Client: What stands out at this site on the jacalin-type lectin domain-containing protein from unclassified Acidobacteriota?

Consultant: A loop tryptophan, whose broad ring offers a nanobody a surface to pack against.

Client: The target sequence is MQAQHHVPAATILSNWSDDPWTNGVQVDRMEDMEKLVVRTWNSIYEITIIEGRSGEILVRGGQFFPELTPARLTGATIGGCFCKMRGIYTGFRMEINANGQRTVTTPVRSIGILA

The starting nanobody is QVQLQESGGGLVMTGGSLRLSCAVSGRIPSNLTIAWFRQAPGKEREFVSGMKLGDNDSYSADSVKDRFTISRDKTKNTVYLQMNSLKPEDTAVYYCAADVGGDYDLSSLGDIEYYWGQGTQVTVSS

Computed backbone of the complex, before any changes:
């Protein structure tokens, strides 16, 4: 188990869209410089939106992003065949591309907006 | 290598209850994660509740956490979804899924194996 980062205060996202049983966020609907804290089974990620439509973010967290890293969020994936493009959703893995390397996280457990 | 069989779906009135079962067989690794997903017509598949079989750690989507409970019968390798206080918007096909690498990141360990059941229909009428 990887060591957890100190987690700043965040508001948990339980419903982002008009659909009351959807538990996630579309980064392409977020404003630039908004920040998220995403907890997965094994890690905590801090994500800053740089250009939401293209999925450009800054990410820090987990084993592979020990420092704030420019990256592209591809989306939320499960089973390799279901991808919610530019999304982060509870129960799905995040797929993140940085420096030519693909990282697919453990499943997301919670999502919060930093105040 | 992992096989999943759902059962327990059906028609139920608003406010009613159902218990879904997911029988897990085959080679069951110690770090397997089982999760329930659902998909309604015209909507994308969404997470409902999941459990890591190695330590029974579990979590549910906030939208259902007060009404749905995931549990396990270790002697039968069966994971259950108890659904209470059902609403018409819970109508969907419910799938169980197995994530073989559920506790590690892909870039450290290679490709992830994921298995789906065939789904079971839940219909909630008013």
């Amino acid at each position: 188990m990887q060591a957890q980062h100190h987690v700043p205060a965040a508001t948990i996202l339980s419903n982002w869209s008009d659909d009351p049983w959807t538990n996630g966020v579309q980064v392409d609907r977020m404003e630039d410089m908004e920040k998220l804290v995403v907890r997965t089974w094994n890690s905590i990620y801090e994500i800053t939106i740089i250009e939401g439509r293209s999925g450009e973010i800054l990410v820090r967290g987990g084993q592979f992003f020990p420092e704030l890293t420019p990256a592209r969020l591809t989306g939320a994936t499960i089973g390799g065949c279901f991808c919610k493009m530019r999304g982060i959703y509870t129960g799905f893995r995040m797929e993140i591309n940085a420096n030519g390397q693909r990282t697919v996280t453990t499943p997301v457990r919670s999502i919060g907006i930093l105040a | 290598q992992v096989q999943l069989q759902e059962s327990g779906g059906g028609l139920v009135m608003t406010g009613g209850s159902l218990r879904l079962s997911c029988a897990v067989s085959g080679r069951i690794p110690s770090n397997l994660t089982i999760a329930w997903f659902r998909q309604a017509p015209g909507k994308e598949r969404e997470f409902v509740s999941g459990m890591k079989l190695g330590d029974n750690d579990s979590y549910s989507a906030d939208s259902v956490k007060d009404r749905f409970t995931i549990s396990r019968d270790k002697t039968k390798n069966t994971v259950y979804l108890q659904m209470n206080s059902l609403k018409p918007e819970d109508t969907a096909v419910y799938y169980c899924a197995a994530d073989v690498g559920g506790d590690y990141d892909l870039s450290s360990l290679g490709d992830i194996e994921y298995y789906w059941g065939q789904g079971t229909q839940v219909t909630v009428s008013s």

Consultant: Numbering runs sequentially along each chain, without an antibody scheme. That tryptophan is target W41. Every structure and binding verdict here comes from computation, not experiment.

Client: In the binder's CDR3, D103 grazes target N42 and T106, while D105 packs on target F64 and T105 and hydrogen-bonds to target T106's backbone. Would D103H+D105V make the complex more or less stable?

Consultant: Far less stable, by prediction, with no reliable pose. Valine cannot make that side-chain hydrogen bond, though histidine may share the blame.

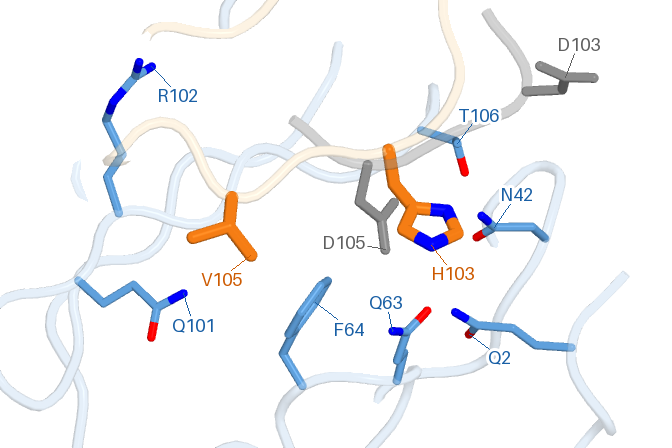
D103H+D105V overlaid near target N42, F64 and T106, with old side chains gray, new ones orange and target residues blue. Each close-up shows one of several predicted models, with close polar atoms joined by dashes; the discussion ignores those that don't recur across predictions.

Client: CDR2's S58 and CDR3's L106 make backbone hydrogen bonds to target R109 and V104; G102 grazes target W41 and R93. What should S58R+G102A+L106F do?

Consultant: It is expected to diminish binding. Both bonds survive, so the contacts leave the loss largely unexplained.

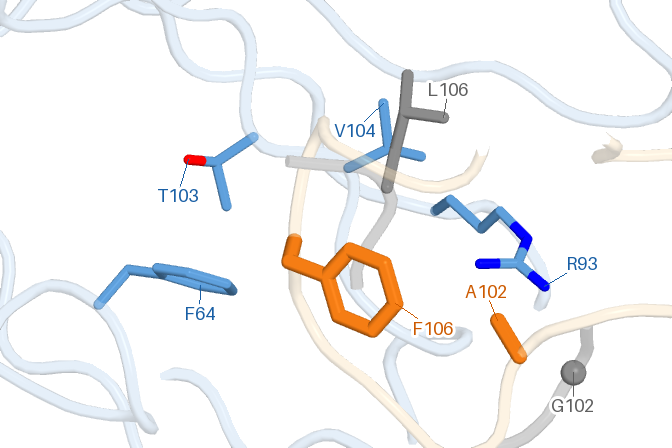
G102A and L106F near target R93 and V104.

Client: CDR3's G101 has a backbone hydrogen bond to target R93, and L106 one to target V104. Is G101L+L106T a stronger binder?

Consultant: Yes, it is predicted stronger and becomes the current lead. L101 only brushes R93, but the V104 bond stays, and binder D105 and S107 gain hydrogen bonds to target T106 and Q101. Threonine favors extended backbones and may seat the loop better, though neither substitution is isolated.

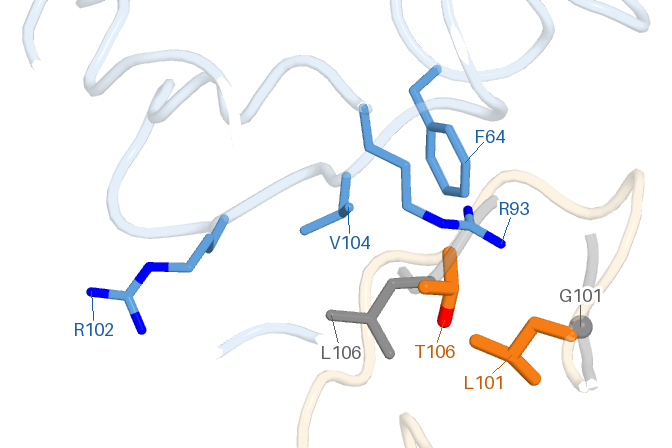
G101L+L106T beside target R93 and V104.

Client: CDR2's K52 packs on target W41, and binder T106 pairs backbones with target V104. Does K52R+T106F strengthen or weaken the complex?

Consultant: It weakens it greatly in the model. Both contacts persist and F106 adds packing on V104, but binder Y59 and L109 lose target G91 and R102. Extra bulk may displace neighbors.

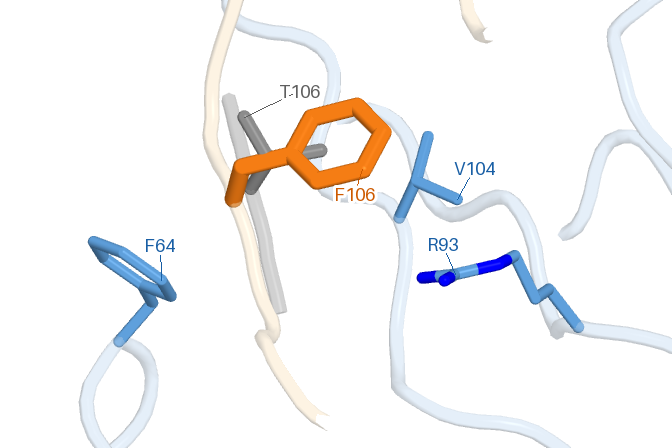
T106F near target F64 and V104.

Client: CDR2's Y59 packs on target W41, T90, G91 and R109. In CDR3, S107 touches target F64 and hydrogen-bonds to Q101, and L109 packs on target R102 and V104. Is Y59I+S107K+L109F poorer than the current lead?

Consultant: Yes, predicted poorer. I59 keeps only W41 and R109, K107 loses Q101, and F109 just brushes R102. Any of these losses could contribute.

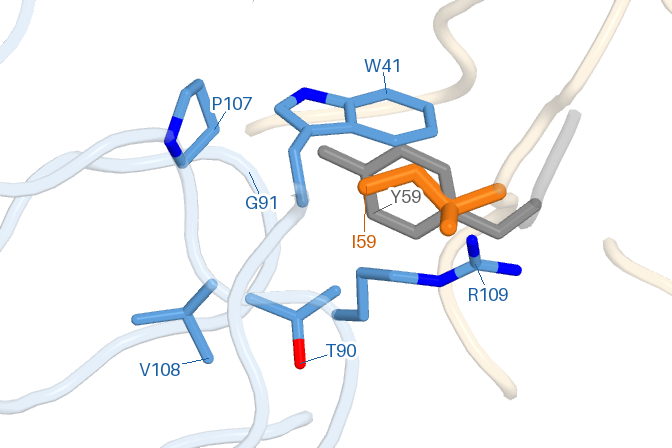
Y59I near target W41, T90 and R109.

Client: Binder D105 hydrogen-bonds to target Y45 and T106, binder T106 pairs with target V104, and CDR3's Y114 packs on target I78 and G79. How stable is the complex with D105Q+T106I+Y114M?

Consultant: Much less stable, as computed, and no convincing pose emerges. Glutamine, longer and uncharged, may not fit aspartate's hydrogen-bond network.

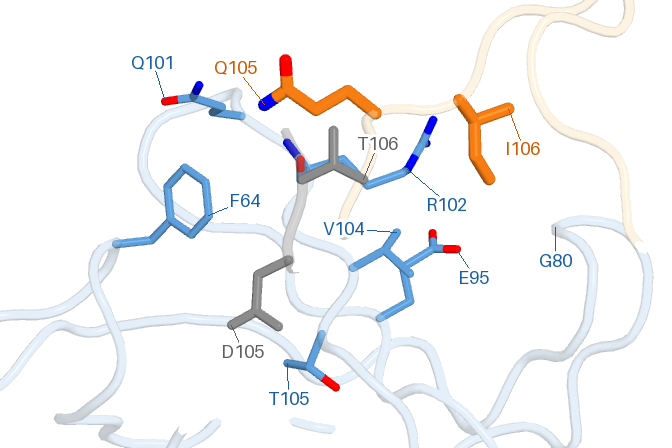
D105Q+T106I overlaid near target F64, V104 and T105.

Client: Binder T106 and Y114 still meet target V104 and I78/G79, respectively. What is the effect of T106F+Y114F?

Consultant: Binding is expected to fall sharply, without a dependable pose. F106 also features in two earlier setbacks, making it the likelier cause.

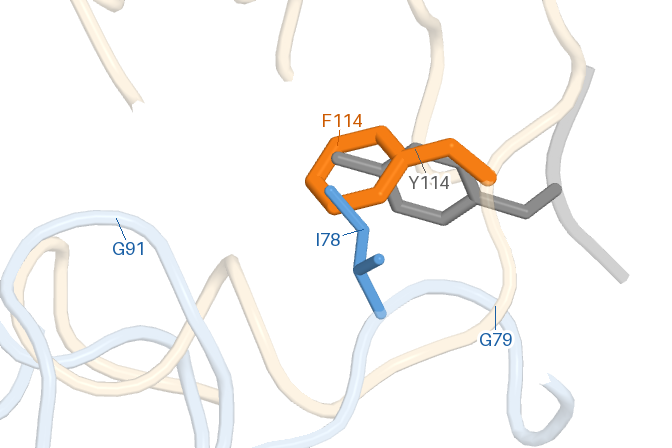
Y114F overlaid beside target I78 and G79.

Client: Binder Y59 spans target W41, T90, G91 and R109, CDR3's I112 packs on target V104, and Y114 lies against target I78 and G79. Does Y59M+I112A+Y114F bind more strongly?

Consultant: Yes, by prediction, and it becomes the current lead. M59 packs on W41, V108 and R109, A112 makes no lasting contact, and F114 keeps both partners without a hydroxyl. Flexible methionine may fit better, but the credit cannot be divided.

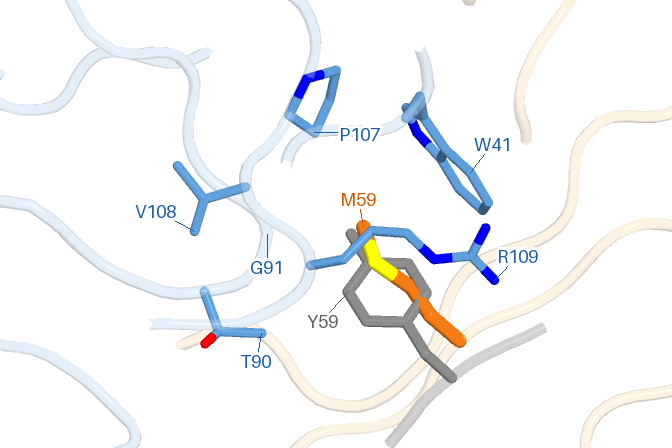
Y59M among target W41, V108 and R109.

Client: Binder L101 brushes target R93, Y104 makes a backbone hydrogen bond to it, and D105 bonds to target Y45 and T106. Does L101I+Y104F+D105L strengthen the complex?

Consultant: It weakens it greatly in the prediction. The pose shifts: F104 takes over pairing with target V104, and L105 packs on target F64, Q101 and T103. Nonpolar packing apparently cannot replace aspartate's bonds.

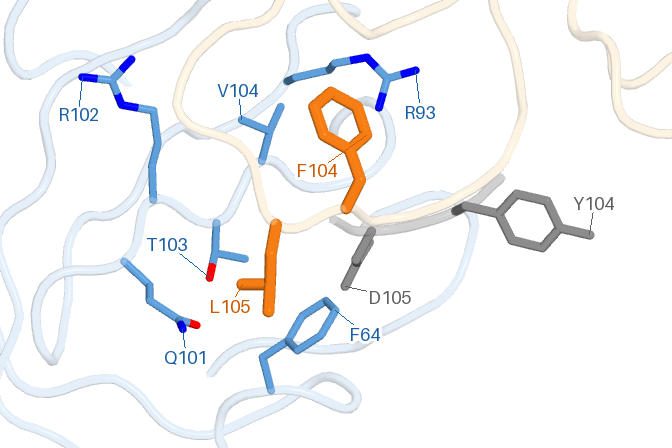
Y104F and D105L near target F64, R93 and V104.

Client: CDR2's G50 grazes target W41, S58 bonds through backbone to target R109, and D105 holds target Y45 and T106. Is G50R+S58N+D105Y a poorer binder?

Consultant: Yes, predicted far poorer, with no trustworthy pose. Large side chains replacing glycine and aspartate could both cause crowding.

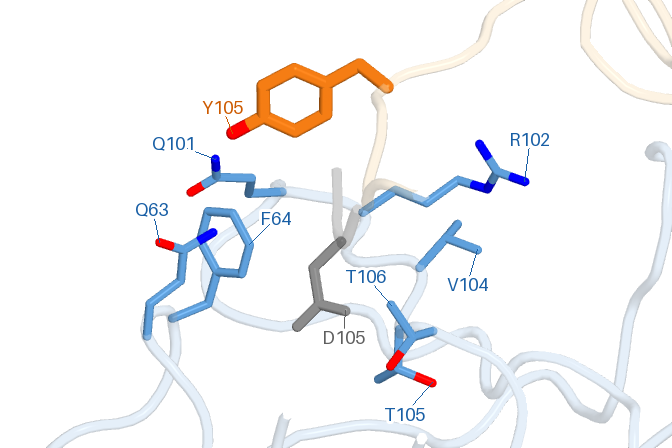
D105Y overlaid near target F64 and T106.

Client: CDR1's T33 packs on target W41, and CDR3's L109 on target R102. Would T33R+L109D raise or lower stability?

Consultant: Modelled stability drops steeply. R33 keeps W41 and reaches target P107, but D109 has no steady contact, and binder D105 loses target F64. Leucine's packing may suit that arginine better than an opposite charge.

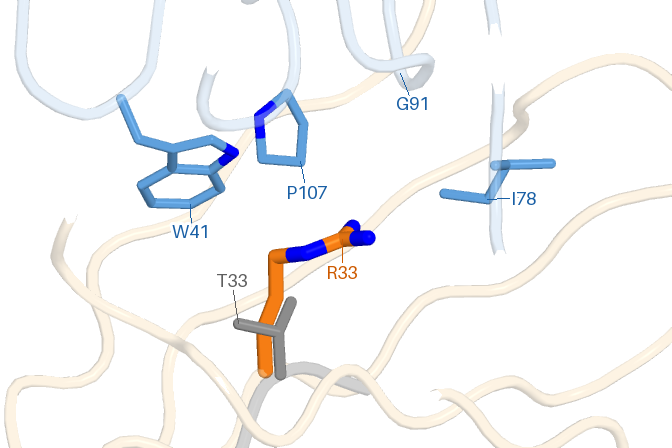
T33R near target W41 and P107.

Client: Binder M59 packs on target W41, V108 and R109, D105 bonds to target Y45 and T106, and L109 rests on target R102. What do you expect of M59S+D105Y+L109I?

Consultant: Greatly diminished binding is predicted, and the pose is unresolved. Serine probably cannot span methionine's patch, and aspartate is gone again.

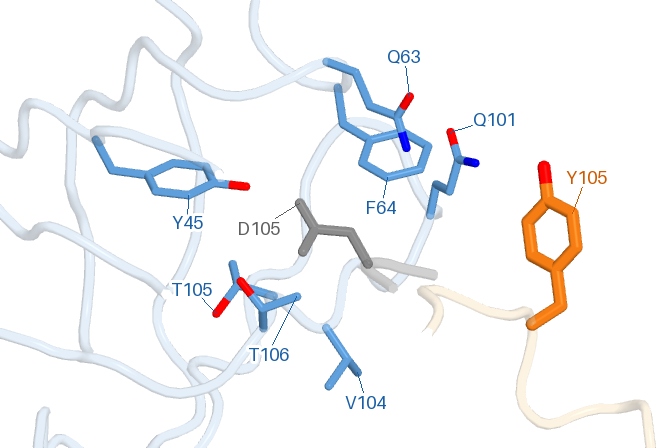
D105Y overlaid near target Y45, F64 and T106.

Client: Binder T33 packs on target W41, which G50 skims. Is T33Q+G50K stronger?

Consultant: No, it is computed to be much weaker. The pose moves, Q33 leaves W41, and K50 reaches target I78, G91 and F92. Framework F37 loses I78 and F92, and framework E44 its salt bridge to target K84, suggesting lysine competes for occupied space.

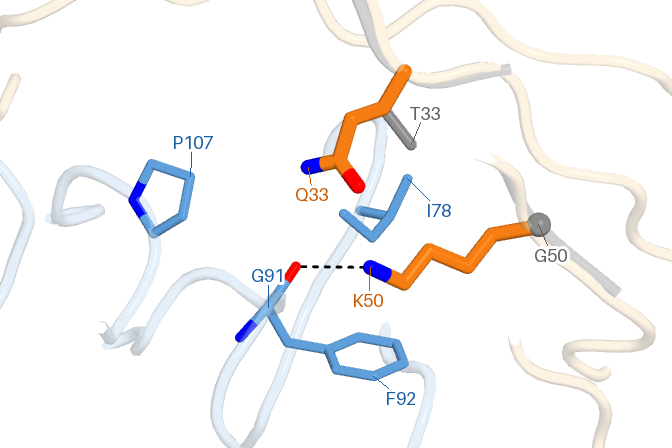
T33Q+G50K near target I78, G91 and F92.

Client: Binder G50 skims target W41, Y104 bonds to target R93, and D105 to target Y45 and T106. Which way does G50F+Y104W+D105M move the complex?

Consultant: It weakens it severely in the model, leaving no credible pose. All three add bulk, and methionine lacks aspartate's hydrogen-bonding oxygens.

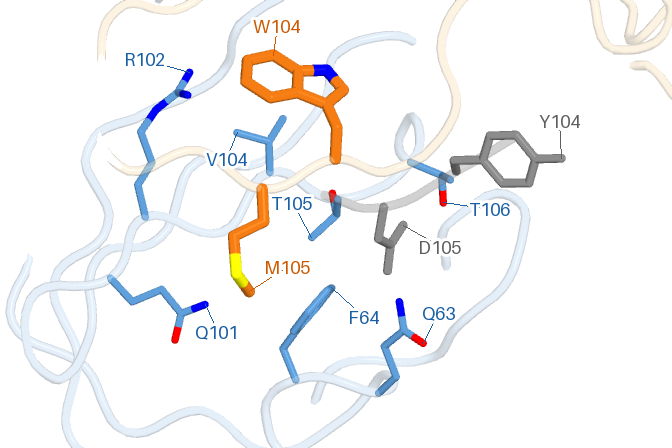
Y104W and D105M overlaid near target F64 and T106.

Client: Binder D105 and S107 both touch target F64, bonding respectively to target Y45/T106 and Q101. Is D105N+S107R poorer?

Consultant: Yes, predicted poorer. In a shifted pose, N105 packs on target F64 and T103, R107 only packs on Q101, and their hydrogen bonds vanish. Aspartate's charge may matter as well as its shape, although arginine could be responsible.

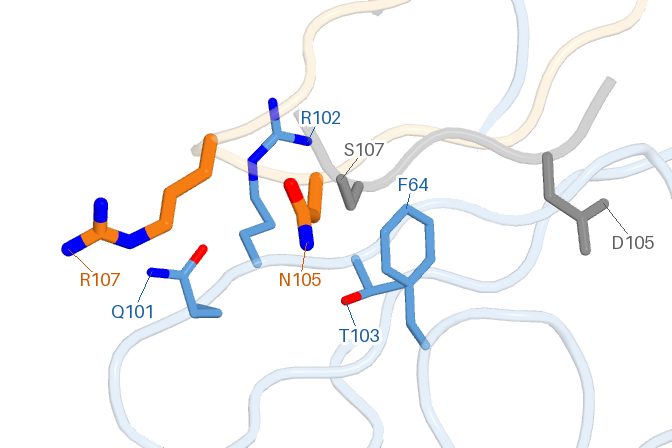
D105N+S107R near target F64, Q101 and T103.

Client: CDR2's D57 packs on target W41 and forms a salt bridge with target R109; binder L101 brushes target R93. Would D57Q+L101W stabilize the complex?

Consultant: It is predicted far less stable. The binder shifts, putting Q57 on target W16 and its new tryptophan on target W41 and P107. Lost charge pairing or added bulk could drive this.

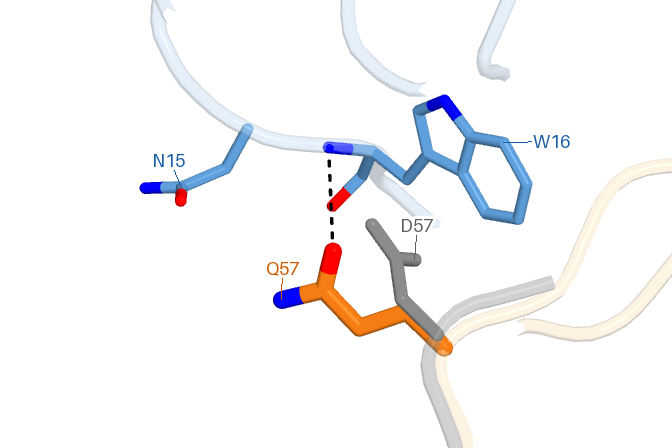
D57Q beside target N15 and W16.

Client: Binder S58 bonds through backbone to target R109, and S107 touches target F64 and bonds to Q101. What should S58T+S107G do?

Consultant: It is expected to have little effect, so the current lead stays. T58 keeps its bond. G107 makes a backbone bond to target R102, perhaps offsetting losses that include binder D105's bonds to target Y45 and the T106 side chain.

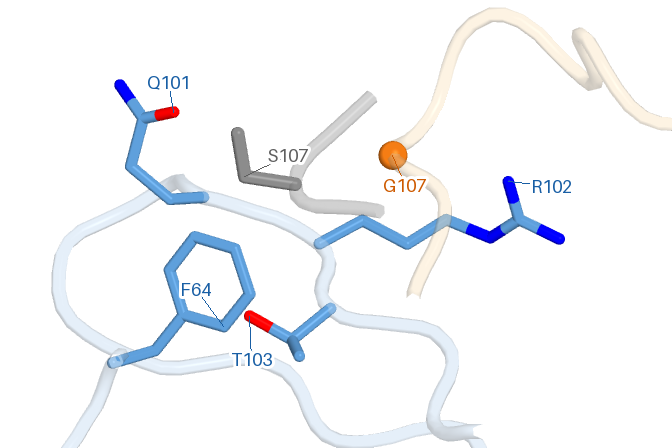
S107G near target F64, Q101 and R102.

Client: Binder G102 lightly meets target W41, R93, T106 and P107, and binder T106 pairs with target V104. Is G102F+T106F stronger?

Consultant: No, predicted weaker. F102 makes a backbone bond to R93, but F106 pairs with target R102 instead of V104, and binder S107 loses its packing on target Q101. The rings may push the loop out of register.

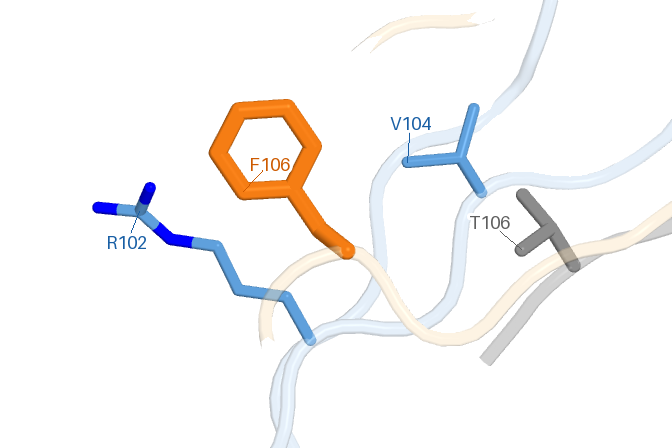
T106F beside target R102 and V104.

Client: Which design is best overall?

Consultant: The one carrying Y59M+G101L+L106T+I112A+Y114F, predicted to bind far better than the start, with a confident interface: QVQLQESGGGLVMTGGSLRLSCAVSGRIPSNLTIAWFRQAPGKEREFVSGMKLGDNDSMSADSVKDRFTISRDKTKNTVYLQMNSLKPEDTAVYYCAADVLGDYDTSSLGDAEFYWGQGTQVTVSS

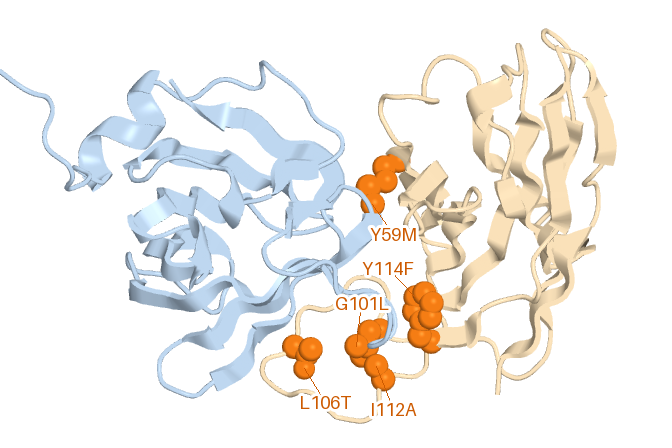
The final complex, target pale blue and binder pale orange, with substituted side chains as orange spheres.

Client: What does this target want from a binder?

Consultant: The predictions favor aspartate at binder 105, bonding to target Y45 and T106, beside threonine at 106, pairing backbones with target V104. Around target W41 they favor binder T33, K52, D57 and flexible M59. Acidic binder E44, D57 and D99 complement target K84, R109 and R93. Aromatic binder F37, F114 and W116 cover target I78, while binder L109 packs on target R102 and a small residue suits 107.

They disfavor replacing binder D105, putting phenylalanine at 106, or enlarging G50 or G102. Substitutions always come in groups here, so these preferences remain inferences.